Target, a bacterial pyridoxamine 5'-phosphate oxidase N-terminal domain-containing protein: MAKIVSDNLLVRIAKKGEVKIIDLGKLFNDNPNRVISVMGTVNEDGSPNTAPISLFYAPEDKTIIAGMVKTSQTVANIKRDGRLIIEVLYEGDIGFGISGQGKIIKAPLDCSDATLAVKIEVSGVKRDTSPAQIITSGPKSTLRSEKAGEYEKSVLNEIRNS

Starting binder, a nanobody (VHH): EVQLVESGGGLVQAGGFLRLSCELRGSTLSSYSVAWFRQAPGKEREFVAGMTIILSYAEFVKGRFTISRDNAKSTVYLQMSSLKPEDTAIYFCARPRYSTDDYEAEEMDYWGRGTQVTVSS

In silico complex, binder last:
Amino acid sequence: MAKIVSDNLLVRIAKKGEVKIIDLGKLFNDNPNRVISVMGTVNEDGSPNTAPISLFYAPEDKTIIAGMVKTSQTVANIKRDGRLIIEVLYEGDIGFGISGQGKIIKAPLDCSDATLAVKIEVSGVKRDTSPAQIITSGPKSTLRSEKAGEYEKSVLNEIRNS
Amino acid sequence: EVQLVESGGGLVQAGGFLRLSCELRGSTLSSYSVAWFRQAPGKEREFVAGMTIILSYAEFVKGRFTISRDNAKSTVYLQMSSLKPEDTAIYFCARPRYSTDDYEAEEMDYWGRGTQVTVSS
Repeated sequence: MAKIVSDNLLVRIAKKGEVKIIDLGKLFNDNPNRVISVMGTVNEDGSPNTAPISLFYAPEDKTIIAGMVKTSQTVANIKRDGRLIIEVLYEGDIGFGISGQGKIIKAPLDCSDATLAVKIEVSGVKRDTSPAQIITSGPKSTLRSEKAGEYEKSVLNEIRNS
Repeated sequence: EVQLVESGGGLVQAGGFLRLSCELRGSTLSSYSVAWFRQAPGKEREFVAGMTIILSYAEFVKGRFTISRDNAKSTVYLQMSSLKPEDTAIYFCARPRYSTDDYEAEEMDYWGRGTQVTVSS
């Protein structure tokens, strides 16, 4: 069972006579729309749901603001039950599960009728790396169009200013 | 060809400060781990600090050293403070084959030549 290593995004870990420090909020903020993570939410029947999410901003250590498509199953689940987890996989042997409680804080965004903002209060962070394998990269993507890039930039800009 | 070039070593009194630099030449710094090791006379190389997105420090550092990077200059720094005579060693920067926060001397692909740090009492 993975052990909780922090109750916020600034993570300190003692391991093998070392102290390790990672700021997961800074990871999101310094790599806008490039930390493609898997968000888990709870379906009405209690079964798990997952979806890729990448539009994050972390204004401080216990808070993540995420932009999401308002018609998604993820949003429907959060409206009913705010429990969620974000699994972050990234280069440099990064594997972390961020647990939290989500709440819709703006719907729709000014920049998009189809998009809303979810505020996530972080409750715990666990490290999910394997003793046998090093994670050498996370998911990568490319834009479908130049207009898609403008949309994502506008969402990121709005959530950073909320 | 990849090269690691350390600088900034010298003689300093106990309690003093020193900043070591490790310039990466022949490659970019962005996604790679860089670590500092040290070797005192008669001892094996030991891990001091390492940097990816995760900052790692040997327990003996006890908050006295800070690792940082400047990607535009392809340089990693070790800011050393509250120096003790026990910190006297040759300090080496090194790069592992994979970007990871586990630092073993045997896992390093590239080593610098080292820079001497001497702390007088």

Both chains are numbered sequentially, without an antibody numbering scheme. The site comprises the target's segment from Gly17 to Ile22, mostly strand, together with Leu27, Tyr90 to Ile94, Arg127 and Ile134. The binder's CDR2 pairs with the strand through backbone hydrogen bonds, while Asp101 in CDR3 forms salt bridges with target Lys20 and Arg127. All structures and effects on binding are computed, not measured.

## Mutant 1: L55Y

Binder Leu55, in CDR2, makes a backbone hydrogen bond with target Ile21. The mutation is expected to reduce affinity sharply. No reliable binding mode emerges, perhaps because an aromatic ring disturbs the strand pairing.

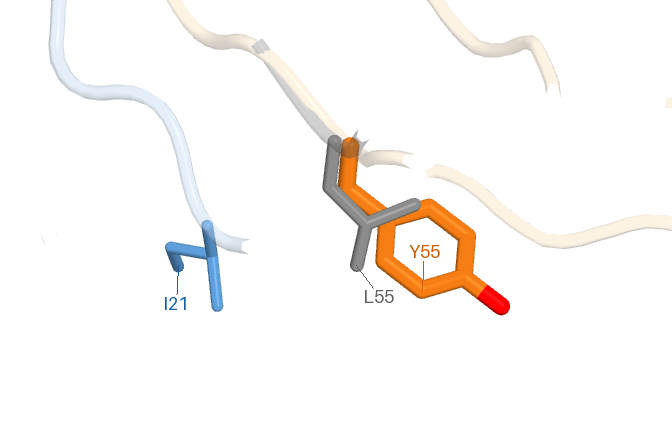
L55Y overlaid on the earlier pose near target Ile21, with the old side chain gray, the new one orange and target residues blue. The close-ups each come from a single predicted structure, whose polar contacts are dashed; a bond that most other predictions lack is treated as absent in the text.

## Mutant 2: S31R, Y98H, S99D

Binder Ser31 grazes target Glu91, and Tyr98 and Ser99 lie loosely against target Ile134 and nearby residues. Together the mutations are expected to reduce affinity. His98 packs on target Ile134 and binder Tyr32 gains a hydrogen bond to target Glu91, but Arg31 finds no stable partner, and binder Ile53 and Thr100 lose packing. Placing Asp99 near target Asp93 may add repulsion.

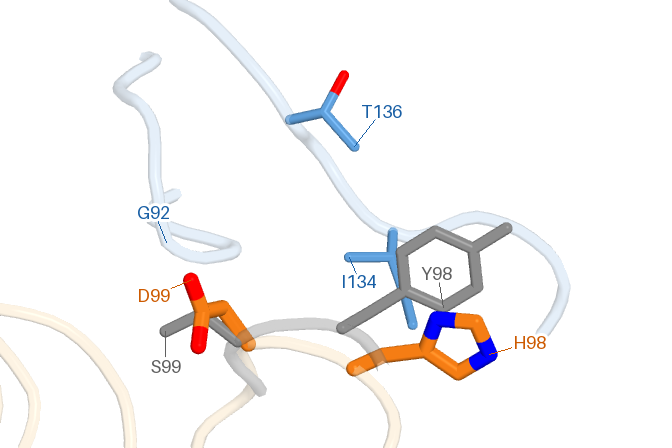
S99D and Y98H with target Gly92, Ile134 and Thr136.

## Mutant 3: E59N, S99N

Binder Glu59 packs on target Gly17 and bonds to it backbone to backbone; Ser99 skims target Gly92, Asp93 and Ile134. This pair is expected to enhance affinity and becomes the best design so far. Asn59 keeps the Gly17 contacts, packs on target Glu18 and hydrogen-bonds to its backbone, while Asn99 stays peripheral. Removing a negative charge beside Glu18 plausibly helps, although neither mutation is tested alone.

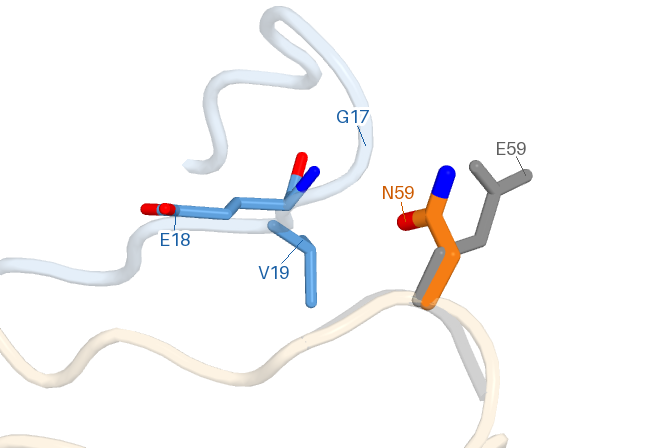
E59N with target Gly17, Glu18 and Val19.

## Mutant 4: I54Y, L55F, D101S

Binder Ile54 packs on target Lys20, Ile22 and Ile94, Leu55 pairs with target Ile21, and Asp101 bridges target Lys20 and Arg127. A large reduction in affinity is expected, and the complex cannot be modelled with confidence. The rings may crowd the strand, and serine cannot form salt bridges.

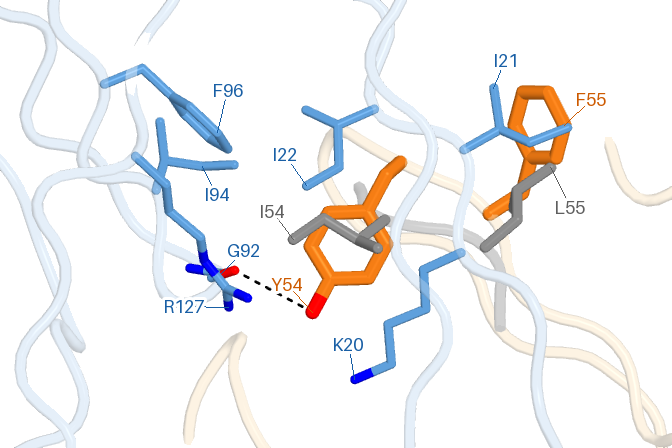
I54Y and L55F with target Lys20, Ile21, Ile22 and Ile94.

## Mutant 5: I53M, L55I

Binder Ile53 rests on target Ile22, Leu27 and Tyr90, and Leu55 bonds to the target's strand. The mutant is expected to have much lower affinity. Its placement is uncertain; both replacements are hydrophobic, so side-chain shape may matter here.

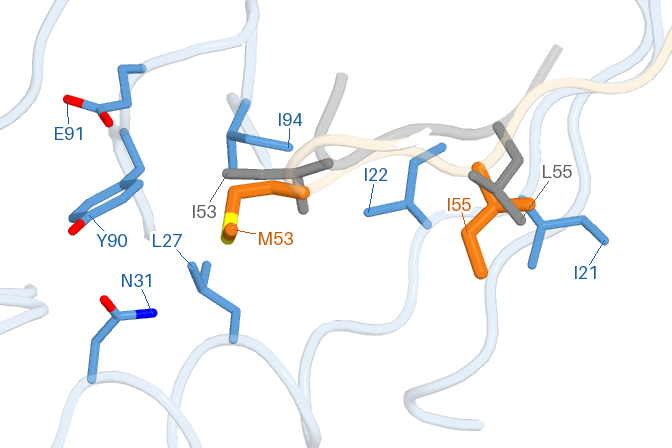
I53M and L55I with target Ile21, Ile22, Leu27 and Tyr90.

## Mutant 6: S31A, I54V

Binder Ser31 lightly touches target Glu91, while Ile54 lies against target Lys20, Ile22 and Ile94. Affinity is expected to fall steeply, with no dependable pose. Valine may underfill the hydrophobic contact, though the lost serine hydroxyl could also contribute.

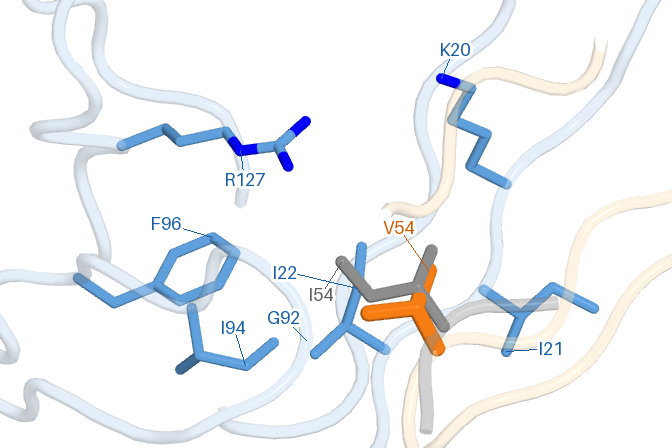
I54V with target Lys20, Ile22 and Ile94.

## Mutant 7: N59H, Y98W

Binder Asn59 contacts target Gly17 and Glu18, and Tyr98 packs on target Ile134. These mutations are expected to reduce affinity greatly. Trp98 still meets Ile134 and His59 retains Gly17, but the packing and hydrogen bond with Glu18 disappear. That loss may explain part of the decline.

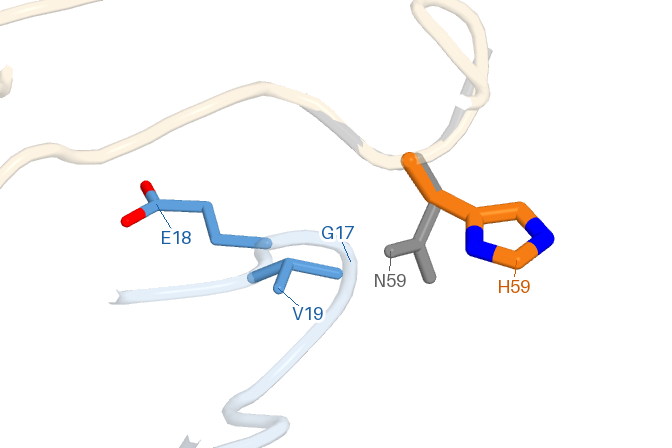
N59H with target Gly17, Glu18 and Val19.

## Mutant 8: I54L

Binder Ile54 sits against target Lys20, Ile22 and Ile94. Exchanging it for its isomer is expected to reduce affinity severely, and no credible pose remains. Since size and hydrophobicity hardly change, the fit probably depends on isoleucine's particular branching.

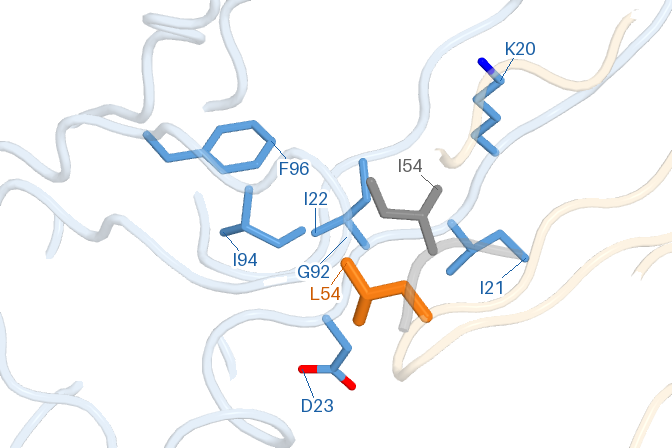
I54L with target Lys20, Ile22 and Ile94.

## Mutant 9: T52P, I54V, N59S

Binder Thr52 brushes target Gly92, Ile54 covers target Ile22 and Ile94, and Asn59 engages target Gly17 and Glu18. Much weaker binding is expected, and the model finds no convincing arrangement. Valine at 54 is again a suspect, but proline could also distort CDR2.

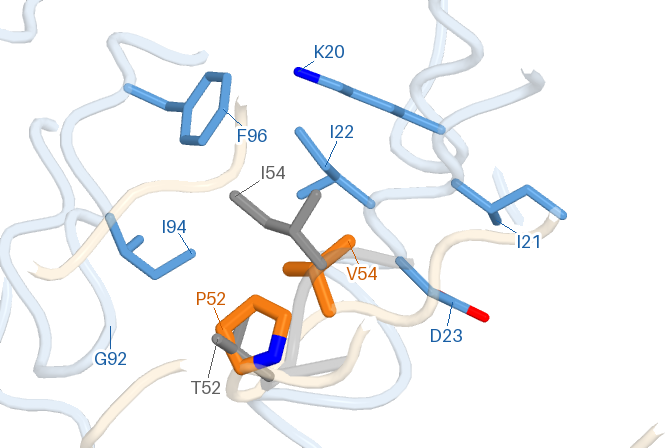
I54V and T52P with target Ile22, Gly92 and Ile94.

## Mutant 10: S56T

Binder Ser56 hydrogen-bonds to target Lys20. The mutation is expected to enhance affinity and is carried forward. Thr56 keeps that bond and packs on target Glu18 and Lys20, while binder Ile53 trades target Leu27 for Ile94. The added methyl group probably fills space along the strand, and threonine suits an extended backbone.

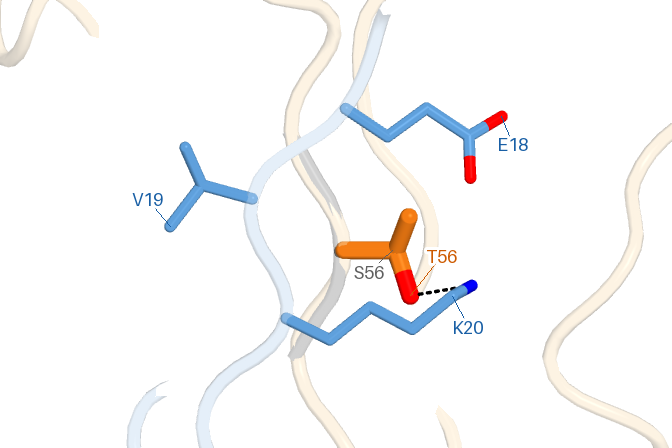
S56T with target Glu18, Val19 and Lys20.

## Mutant 11: L55Y, A58K, T100D

Binder Leu55 pairs with target Ile21, Ala58 grazes target Gly17 and Glu18, and Thr100 hydrogen-bonds to target Asp93 and packs on target Ile134. Relative to the best design so far, a major loss of affinity is expected. Tyr55 packs on target Ile22 but lacks the Ile21 backbone bond, consistent with disrupted pairing. Lys58 only skims Glu18, and Asp100 loses the bond to Asp93.

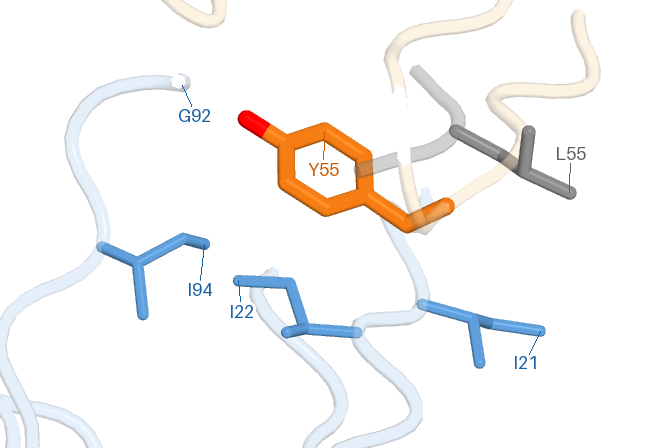
L55Y with target Ile21 and Ile22.

## Mutant 12: L55M, T56Q, D102E

Binder Leu55 and Thr56 contact the target's strand at Ile21, Glu18 and Lys20, and Asp102 lies near the like-charged target Asp93. The combination is expected to reduce affinity substantially. No pose is trustworthy; longer, more flexible side chains may support the pairing less well.

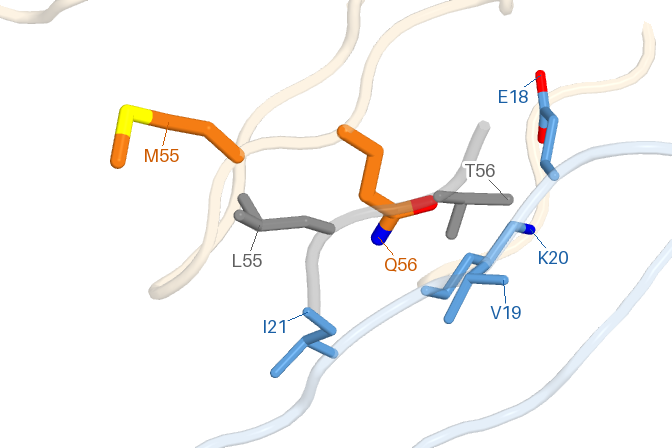
T56Q and L55M with target Glu18, Lys20 and Ile21.

## Mutant 13: L55I, T56S, D101N

Binder Leu55 bonds to target Ile21, Thr56 packs on target Glu18 and Lys20, and Asp101 pairs with target Lys20 and Arg127. Expected affinity drops sharply, and the binder's position is unresolved. Serine at 56 was compatible with a pose earlier, so the altered branching at 55 or lost charge at 101 is the likelier cause.

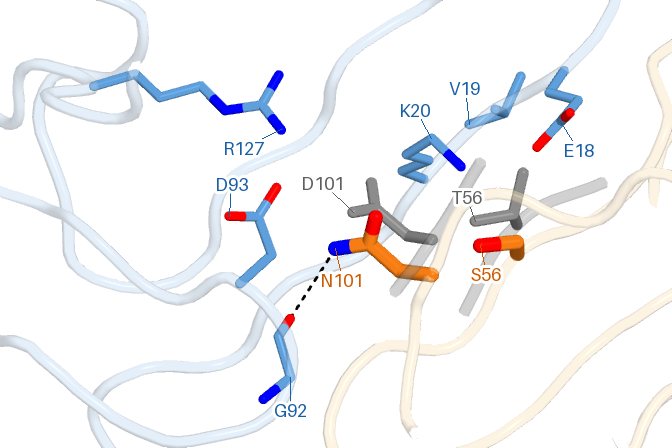
D101N and T56S with target Glu18, Lys20 and Arg127.

## Mutant 14: S31N, T52N, A105P

In the best design so far, binder Ser31 hydrogen-bonds to target Glu91, Thr52 just reaches target Gly92, and Ala105 has no lasting contact. The three mutations are expected to enhance affinity and are kept. Asn31 preserves the Glu91 bond, Asn52 hydrogen-bonds to the Gly92 backbone, and Pro105 makes no steady contact. Binder Asp102 gains a salt bridge with target Lys20, although Ile54 loses its packing there and Thr100 its bond to target Asp93. Better anchoring at Gly92 may help, but the contributions cannot be separated.

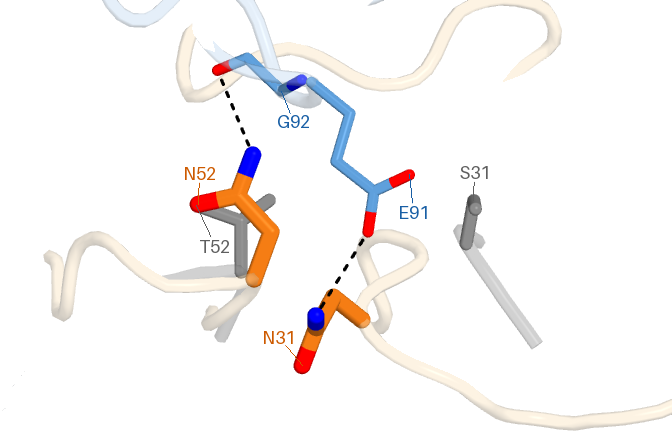
S31N and T52N with target Glu91 and Gly92.

## Mutant 15: T56W, Y57F

Binder Thr56 packs on target Glu18 and Lys20 and hydrogen-bonds to the latter; Tyr57 pairs with the backbone of target Val19 and packs on target Ile21. The mutant is expected to lose much of its affinity, and no reliable complex is obtained. Tryptophan may be too bulky, and both mutations remove a hydroxyl.

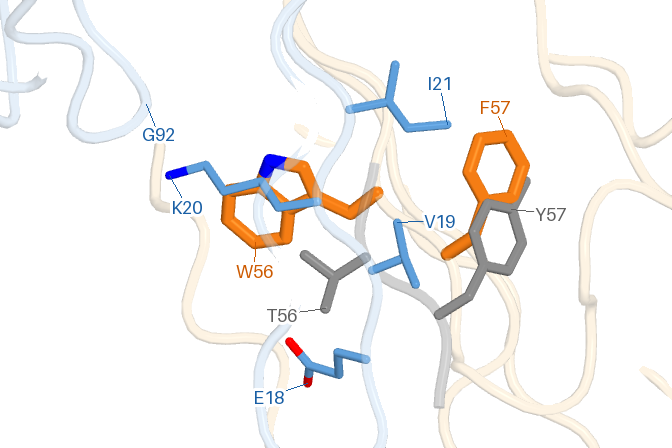
Y57F and T56W with target Glu18, Val19, Lys20 and Ile21.

## Final design

Mutant 14 is the best overall, carrying S31N, T52N, S56T, E59N, S99N and A105P. Its interface is modelled with confidence, and its expected affinity is far above that of the starting binder.

Final sequence: EVQLVESGGGLVQAGGFLRLSCELRGSTLSNYSVAWFRQAPGKEREFVAGMNIILTYANFVKGRFTISRDNAKSTVYLQMSSLKPEDTAIYFCARPRYNTDDYEPEEMDYWGRGTQVTVSS

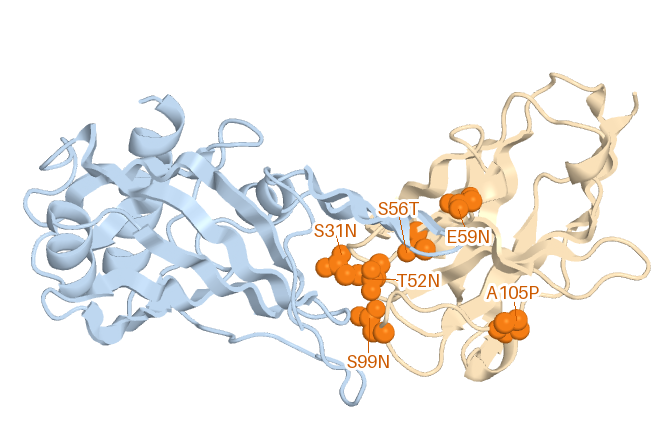
The final complex, with the target pale blue, the binder pale orange and side chains that differ from the start as orange spheres.

The predictions favor a binder whose residues 55, 57 and 59 pair with the backbone of target Ile21, Val19 and Gly17. Beside this pairing, they favor isoleucines at 53 and 54 against the hydrophobic patch around target Ile22 and Ile94, leucine at 55, and a small, branched, hydroxyl-bearing threonine at 56. Neutral amides appear to suit the edges, with Asn59 near target Glu18, Asn31 at Glu91 and Asn52 at Gly92, although each arrived with other mutations. Aspartates at 101 and 102 complement target Lys20, and Asp101 also reaches Arg127.

The predictions disfavor reshaping positions 54 and 55, where every replacement tried accompanies a large expected loss of affinity, as I54L and L55Y each show alone. On weaker evidence from combined mutations, they also argue against bulk at 56, loss of the charge at 101 and extra negative charge near target Asp93.